Target, a bacterial DUF5618 domain-containing protein: MKELVRYLDNAKELLRKSPIEGNHYTDEKYVKSACGVAYLGVLKAIEEHLLKKGLTKKELPKKVEEYRNALQKYVSVHNGKLLKEFDDLYDELHIAGYYRGLLHRVDIVKGALKSAEEFIEELK

Starting minibinder, 63 residues: MTRREWLEKKLREALAEADPDDRAVLENLLDSVEDLDDDDDDDDDTFEFTFDMAQDFVPEILQ

Co-folded model of the target and the binder:
């Protein structure tokens, strides 16, 4: 349940556990997990919005392309802005942040989480 | 037992014994798995991502 888990708040909590040296986080475990949790929050927000639009649980997306198609079909109202934001979040949080472990700078990581937060707010 | 059911079971067990440092990630992983379809073991990117995170963050879960 969305309220019980609070994906973005938990992602921020994970980031606070990493030491910072200069302008970068030093504990990769917490940065990667924060990015992963934030991305799961993005997916959850899309799913909650689709349920409000009348989709059933069986109709929810299972592949990244299906999430993209659903945003395009049911949600995007501003020349594909949300679709572009999702693609950016996928690339930054899911791929670069979590799988590749490439995000280290505090401003970059905090900016990515902020973008995820704004995306989620737009879907409310 | 499906991979989804196994992972859900392991996440519940891990959460029950979790250190405070791990609780936030485990709660979100469990929530993601619980939302998945109960009926089929389909290819699911969210499942695979959740499994990868569990394996990377709490490797003991695979015992």
């Amino acid at each position: 349940m969305k309220e019980l888990v609070r994906y973005l708040d938990n992602a921020k909590e994970l980031l606070r556990k990493s030491p910072i040296e200069g302008n970068h986080y030093t504990d990769e475990k917490y940065v990667k997990s924060a990015c992963g949790v934030a991305y799961l929050g993005v997916l959850k927000a899309i799913e909650e919005h689709l349920l409000k639009k009348g989709l059933t649980k069986k109709e929810l997306p299972k592949k990244v392309e299906e999430y993209r198609n659903a945003l395009q079909k049911y949600v995007s109202v501003h020349n594909g802005k949300l679709l572009k934001e999702f693609d950016d979040l996928y690339d930054e949080l899911h791929i670069a942040g979590y799988y590749r472990g490439l995000l280290h700078r505090v401003d970059i990581v905090k900016g990515a989480l902020k973008s995820a937060e704004e995306f989620i707010e737009e879907l409310k | 037992m499906t991979r989804r059911e196994w992972l859900e079971k392991k996440l519940r067990e891990a959460l029950a014994e979790a250190d405070p440092d791990d609780r936030a990630v485990l709660e979100n992983l469990l929530d993601s798995v619980e939302d998945l379809d109960d009926d089929d073991d389909d290819d699911d990117d969210t499942f695979e991502f959740t499994f990868d995170m569990a394996q990377d963050f709490v490797p003991e879960i695979l015992q």

The site is mostly helical. The binder's second helix runs along target Tyr7, Asn10, Lys17 and Val37, and an acidic loop passes target Lys58 and Lys62. Its third helix meets a patch that includes target Gly36, Tyr39, Leu40, His94, Tyr98 and Tyr99.

All structures and mutation effects here are inferred from computed predictions, not measured. Each round mutates the best binder so far, called the reference.

## Round 1

Q: Which direction does predicted binding move with Asn28Ser + Asp39Met?

A: Upward, and this becomes the reference. In the second helix, the smaller Ser28 keeps asparagine's packing against target Tyr7 and Val37 and its hydrogen bond to Asn10. Binder Ala24 now reaches target Leu14, suggesting a closer fit. In the loop, Met39 gives up a salt bridge to target Lys58. Either mutation could be responsible.

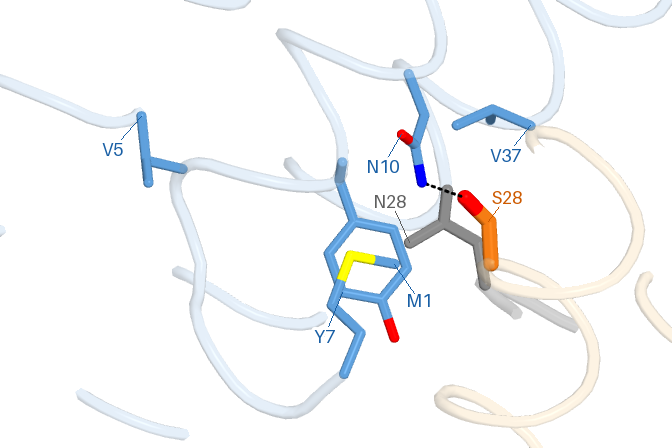
Asn28Ser near target Tyr7, Asn10 and Val37, with the old side chain gray, the new one orange and target residues blue. Here and below, any dashes link polar atoms that lie close in one sampled model; the text goes by what most predictions agree on, which may be fewer bonds.

## Round 2

Q: True or false: relative to the reference, Ser28Phe + Met53Lys is predicted to favor binding.

A: False; it is predicted to disfavor binding greatly. The binder can no longer be placed reliably, so its new contacts are unknown. Phenylalanine may crowd serine's spot, while lysine brings a charge to where methionine lay against target Ser33, Gly36 and Tyr98.

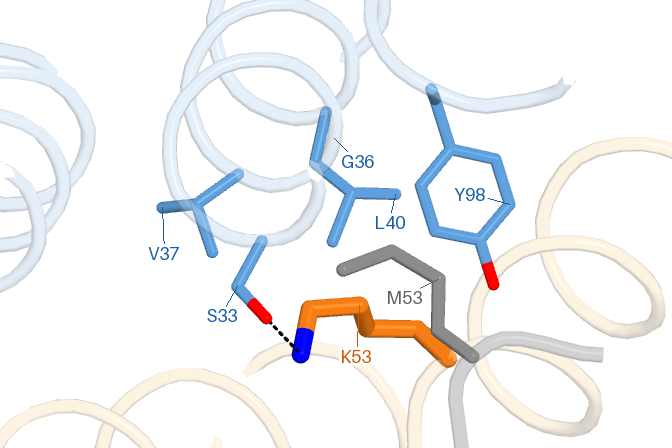
Met53Lys beside target Ser33, Gly36 and Tyr98.

## Round 3

Q: Could Asp31Phe + Asp52Leu weaken the interaction?

A: Unlikely; it is expected to stay similar, and the reference stands. The aspartates hydrogen-bond to target tyrosines. In their place, Phe31 rests against target Arg6 and Tyr7, and Leu52 against target Tyr98 and Tyr99. Nonpolar contact may compensate for the lost bonds.

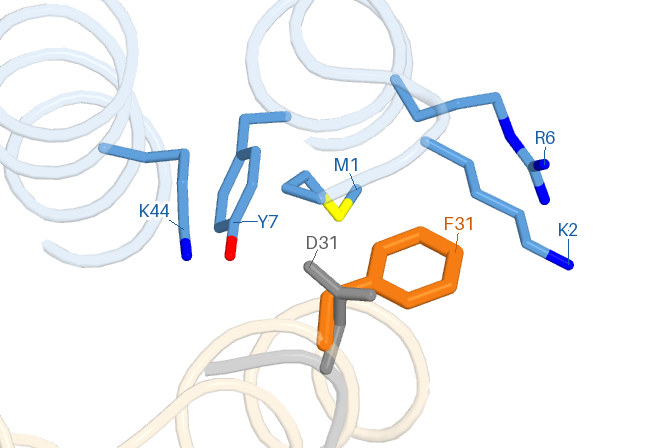
Asp31Phe near target Arg6 and Tyr7.

## Round 4

Q: Is predicted binding better after Phe49His + Thr50Phe, or not?

A: Not. It's far worse. Binder Phe49 sits in the target's aromatic patch. Histidine adds hydrogen bonds to target Gly36 and His94 but loses Tyr99, and its smaller, more polar ring probably suits the patch less well. Binder position 50 only grazes target Leu40 before and after.

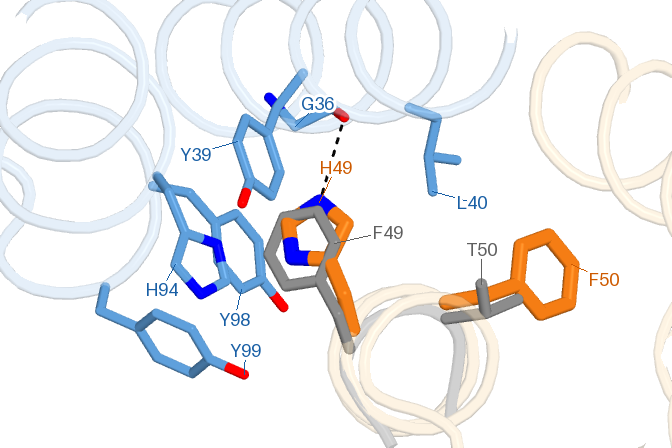
Phe49His + Thr50Phe among target Gly36, Leu40, His94 and Tyr99.

## Round 5

Q: Which direction does modelled binding move with Val25Ala + Asp41Ser?

A: Upward, and both mutations carry forward. Binder position 25 touches target Leu14 either way, and loop position 41 has no lasting partner, so contacts do not explain the gain. One possibility is that alanine suits the helix better than valine, which branches next to the backbone.

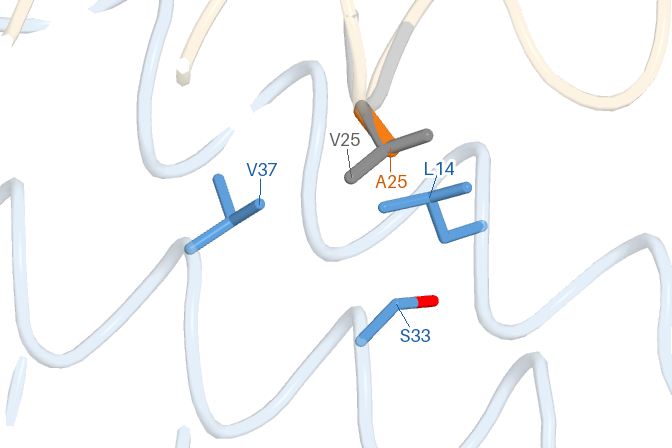
Val25Ala near target Leu14, Ser33 and Val37.

## Round 6

Q: True or false: Ser28Asn + Leu29Met is expected to favor binding over the reference.

A: False; expected binding falls sharply. Asn28 keeps serine's partners and also presses against target Asn10, while binder Ala24 loses its backbone hydrogen bond to that residue. The larger side chain may prop the helix away. Met29 also loses leucine's faint contact with target Leu40.

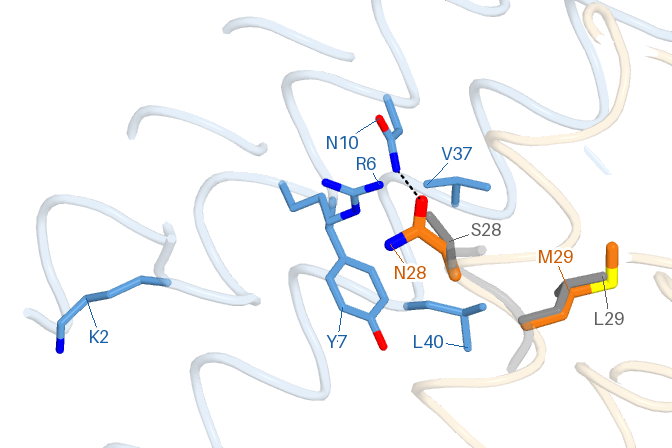
Ser28Asn + Leu29Met near target Tyr7, Asn10, Val37 and Leu40.

## Round 7

Q: Could Ala24Gly + Asp31Glu weaken the interaction?

A: Yes, a large weakening is predicted. Glycine removes the methyl group nestled against target Asn10, Glu13 and Leu14, and tends to loosen helices. Glu31 leaves target Lys2 and Tyr7 for a salt bridge with Arg6, but comes near the like charge of target Glu3.

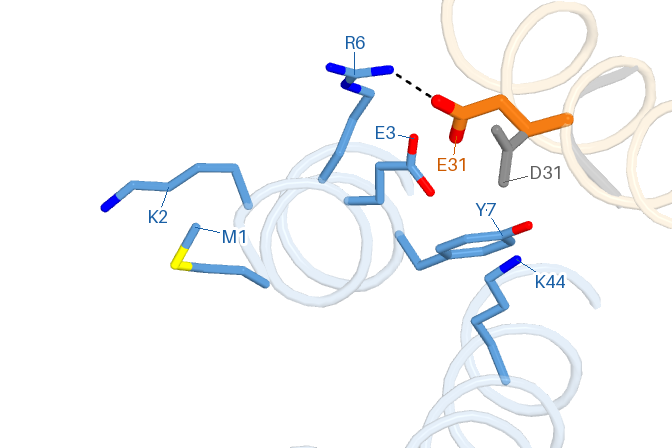
Asp31Glu near target Lys2, Glu3, Arg6 and Tyr7.

## Round 8

Q: Is computed binding better after Asp43Thr + Asp52Glu, or not?

A: Not better; about unchanged, so neither is kept. Glu52 retains aspartate's hold on target Tyr99 but loses a backbone hydrogen bond to Tyr98. Binder loop position 43, previously marginal, gains one to target Lys63. These exchanges may offset each other.

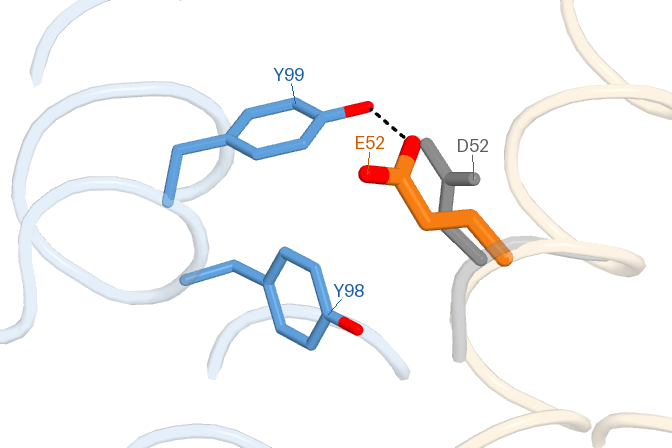
Asp52Glu beside target Tyr98 and Tyr99.

## Round 9

Q: Which direction does predicted binding move with Ala24Leu + Asp56Glu?

A: Steeply downward. Leu24 touches the same target residues as alanine but loses the backbone hydrogen bond to target Asn10, suggesting too much bulk for a close approach. In the third helix, Glu56 trades a hydrogen bond to target Tyr98 for a salt bridge with Lys32 and may share the blame.

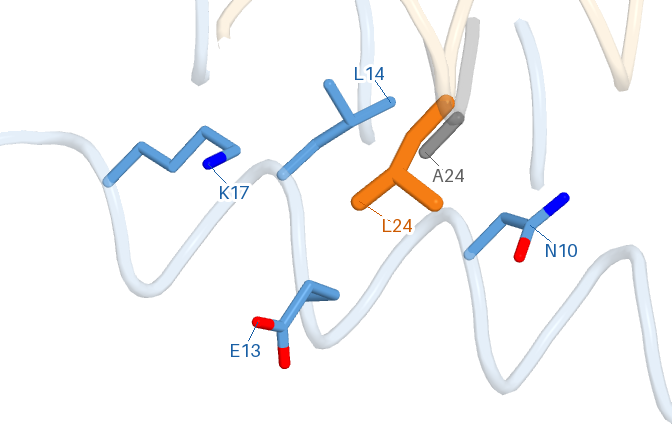
Ala24Leu against target Asn10, Glu13, Leu14 and Lys17.

## Round 10

Q: True or false: relative to the reference, Asp21Ala + Asp31Glu would favor modelled binding.

A: False; modelled binding is weaker. Ala21 still touches target Tyr30 but cannot form aspartate's salt bridge with Lys17. Glu31 again abandons target Tyr7 and approaches Glu3. Lost attraction and added repulsion could both contribute.

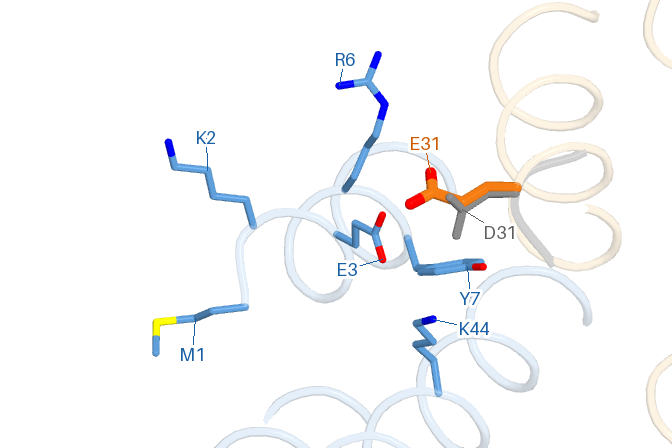
Asp31Glu near target Glu3 and Tyr7.

## Round 11

Q: Could Asp44Asn + Thr46Lys weaken the interaction?

A: Unlikely; the pair is predicted to strengthen it, giving a new reference. In the third helix, Lys46 replaces threonine's hydrogen bond to target Tyr67 with packing against Leu43 and a salt bridge to Glu47. Lysine's long nonpolar stem and charged tip seem well matched to these neighbors. Asn44 keeps the loop's contact with target Lys62, and its share of the gain is unknown.

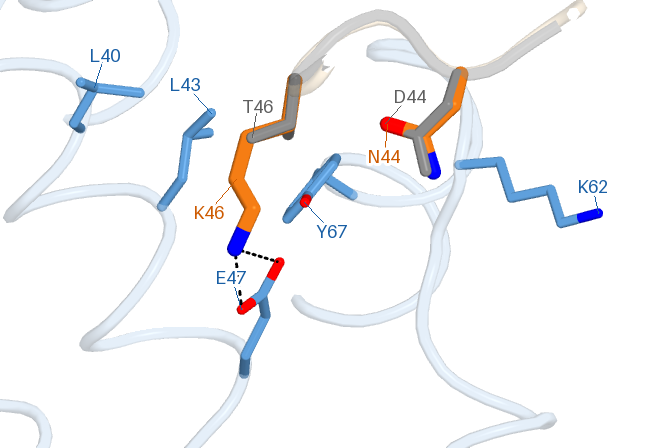
Asp44Asn + Thr46Lys near target Leu43, Glu47, Lys62 and Tyr67.

## Round 12

Q: Is predicted binding better after Asp21Ala + Ala24Gly, or not?

A: Not. It's worse. Ala21 forfeits the salt bridge to target Lys17. Gly24 keeps its backbone hydrogen bond but sheds alanine's packing against target Asn10, Glu13 and Leu14. Both losses plausibly loosen this end of the second helix.

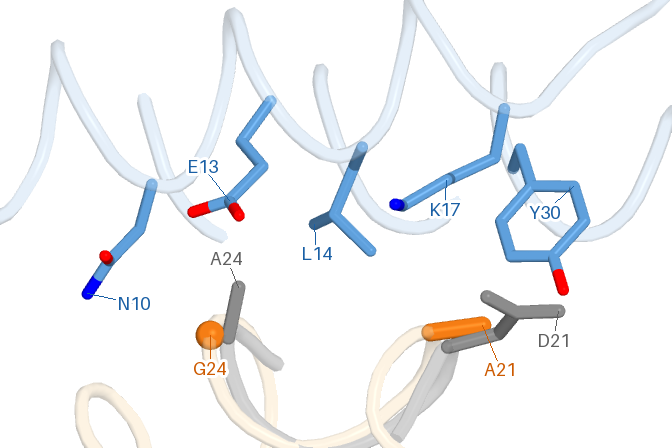
Asp21Ala + Ala24Gly near target Asn10, Leu14, Lys17 and Tyr30.

## Round 13

Q: Which direction does computed binding move with Ala25Ile + Leu29Ile?

A: Downward, by a wide margin. Ile25 reaches beyond target Leu14 to Lys29, Tyr30 and Ser33, yet binder Asp21 loses its salt bridge, and Ile29 loses a light touch on target Leu40. Two side chains branching near the backbone may unsettle the helix.

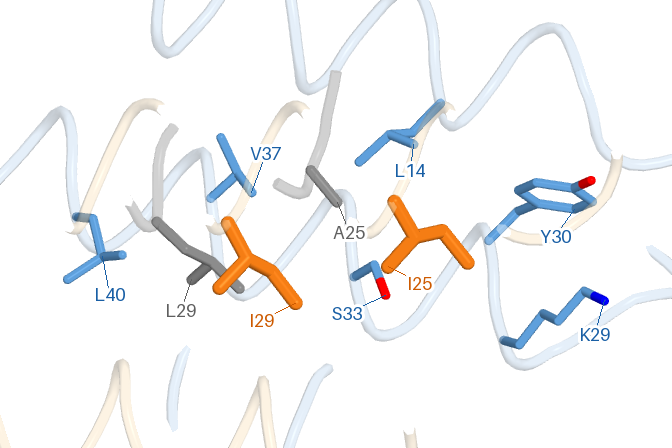
Ala25Ile + Leu29Ile among target Leu14, Tyr30, Ser33 and Leu40.

## Round 14

Q: True or false: Met39Trp + Phe49Trp is predicted to favor binding over the reference.

A: False; it is predicted to disfavor binding. Trp49 gains target Leu43, Val64 and a hydrogen bond to His94, but leaves Gly36, Leu40 and Tyr98. The larger ring apparently cannot sit where phenylalanine does. In the loop, Trp39 firms up a slight contact with target Lys62.

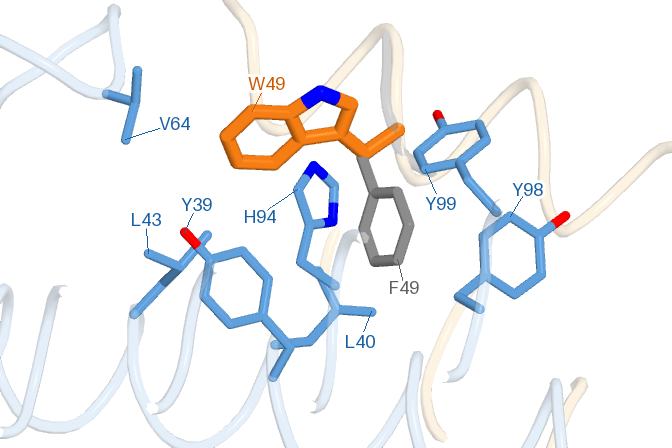
Phe49Trp among target Tyr39, Leu43, Val64, His94 and Tyr99.

## Round 15

Q: Could Ala25Phe + Asp31Leu weaken the interaction?

A: Unlikely; predicted binding stays similar, and the reference is retained. Phe25 keeps target Leu14 and adds Ser33 and Val37, so there seems to be room for bulk here. Leu31 still lies against target Tyr7 but loses the hydrogen bond to it and the salt bridge to Lys44. New packing may balance those losses.

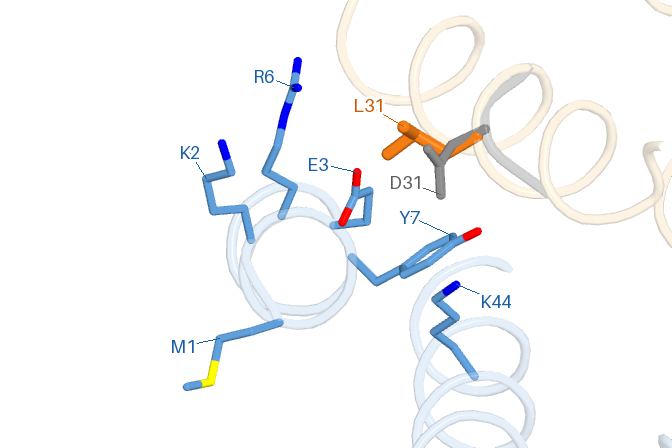
Asp31Leu near target Glu3, Tyr7 and Lys44.

## Round 16

Q: Is modelled binding better after Asp31Gly + Phe49Arg, or not?

A: Not. It's worse. Arg49 holds on to target His94 and Tyr99 but loses the rest of phenylalanine's partners, probably because a flexible, charged chain covers this patch poorly. Gly31 gives up aspartate's bonds to target Tyr7 and Lys44.

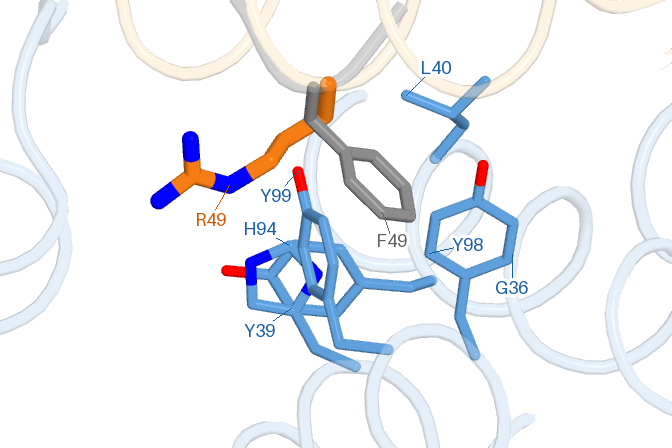
Phe49Arg among target Tyr39, Leu40, His94 and Tyr99.

## Round 17

Q: Which direction does expected binding move with Ser28Phe + Asp52Thr?

A: Far downward. Phe28 extends to target Leu40 but loses serine's hydrogen bond to Asn10. Binder Asp21 also parts from target Lys17 and Tyr30, as though the ring displaces the helix. Thr52 stays against target Tyr99 without aspartate's hydrogen bond to it.

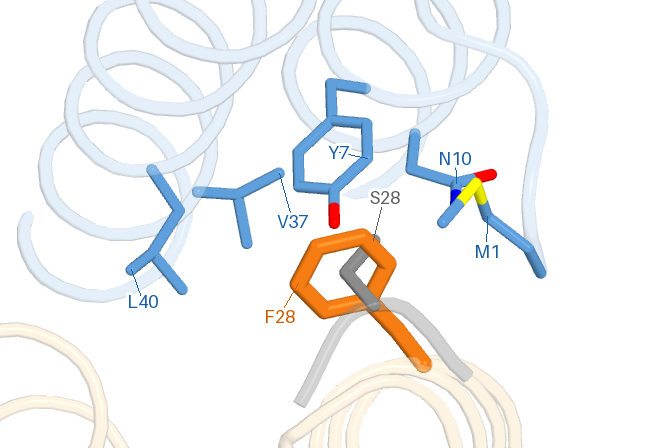
Ser28Phe against target Tyr7, Asn10, Val37 and Leu40.

## Round 18

Q: True or false: relative to the reference, Asp37Tyr + Lys46Val would favor predicted binding.

A: False; predicted binding is much weaker, and no dependable arrangement of the complex emerges. Valine cannot make lysine's salt bridge to target Glu47, which is a plausible cause. Binder Asp37 only brushes target Lys57, though tyrosine there could disturb the loop.

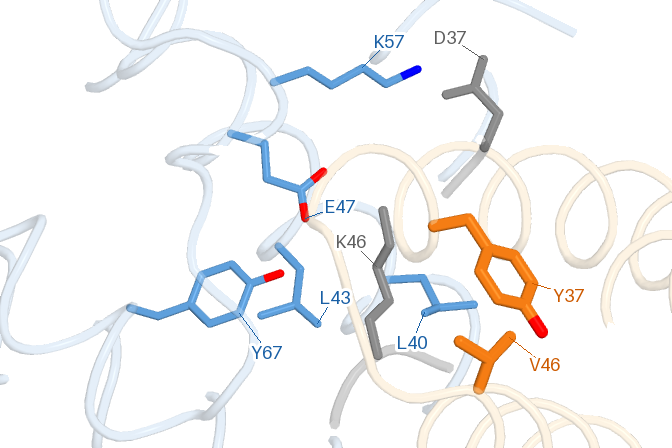
Asp37Tyr + Lys46Val laid onto the reference's pose, near target Leu43, Glu47 and Lys57.

## Round 19

Q: Could Asp22Glu + Leu29Phe weaken the interaction?

A: Unlikely; it is computed to stay similar, and neither mutation is kept. Glu22 loses aspartate's salt bridge to target Lys29, suggesting that this pairing is dispensable. Binder Phe29 merely skims target Val37 and Leu40, remaining as peripheral as leucine.

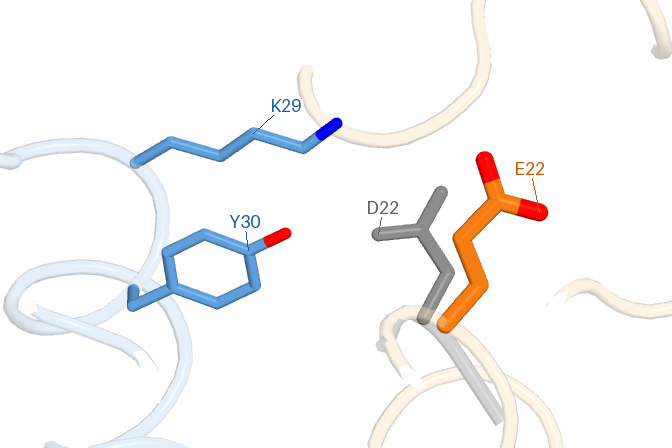
Asp22Glu near target Lys29 and Tyr30.

## The resulting design

The best design carries Val25Ala + Asn28Ser + Asp39Met + Asp41Ser + Asp44Asn + Thr46Lys. Its interface is confidently modelled, and it is predicted to bind far better than the start.

Final sequence: MTRREWLEKKLREALAEADPDDRAALESLLDSVEDLDDMDSDDNDKFEFTFDMAQDFVPEILQ

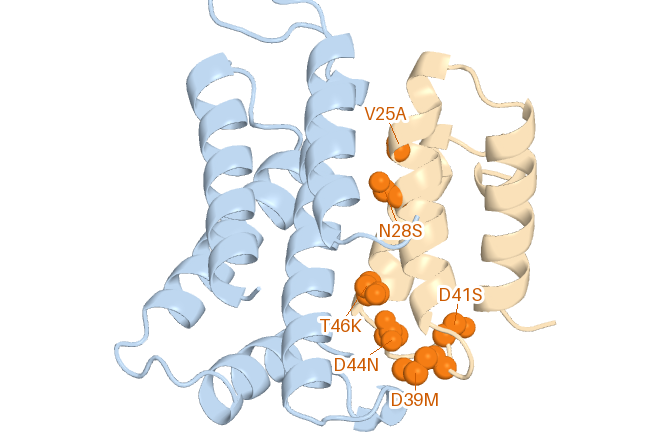
The whole final complex, with the target pale blue, the binder pale orange and side chains that differ from the start as orange spheres.

## What this target wants

Because mutations come in pairs, preferences at single positions are inferences. Along the binder's second helix, the predictions favor small side chains: Ala24 against target Asn10, Glu13 and Leu14, and Ser28 against target Tyr7 and Val37, with a hydrogen bond to Asn10. They also favor an acidic Asp21 opposite target Lys17, and alanine at binder position 25.

In the third helix, they favor Phe49 in the target's aromatic patch and Lys46 across target Leu43 and Glu47. Nonpolar Met53 beside target Gly36 and Tyr98 also appears worth keeping. Binder Asp45 contacts target Lys62, Lys63 and Val64, but is untested.

Binder positions 22, 31 and 52 appear more tolerant, with the last two accepting some nonpolar replacements. The predictions argue against glycine or leucine at 24, valine or isoleucine at 25, anything bulkier than serine at 28, glutamate at 31, and histidine, tryptophan or arginine in place of Phe49.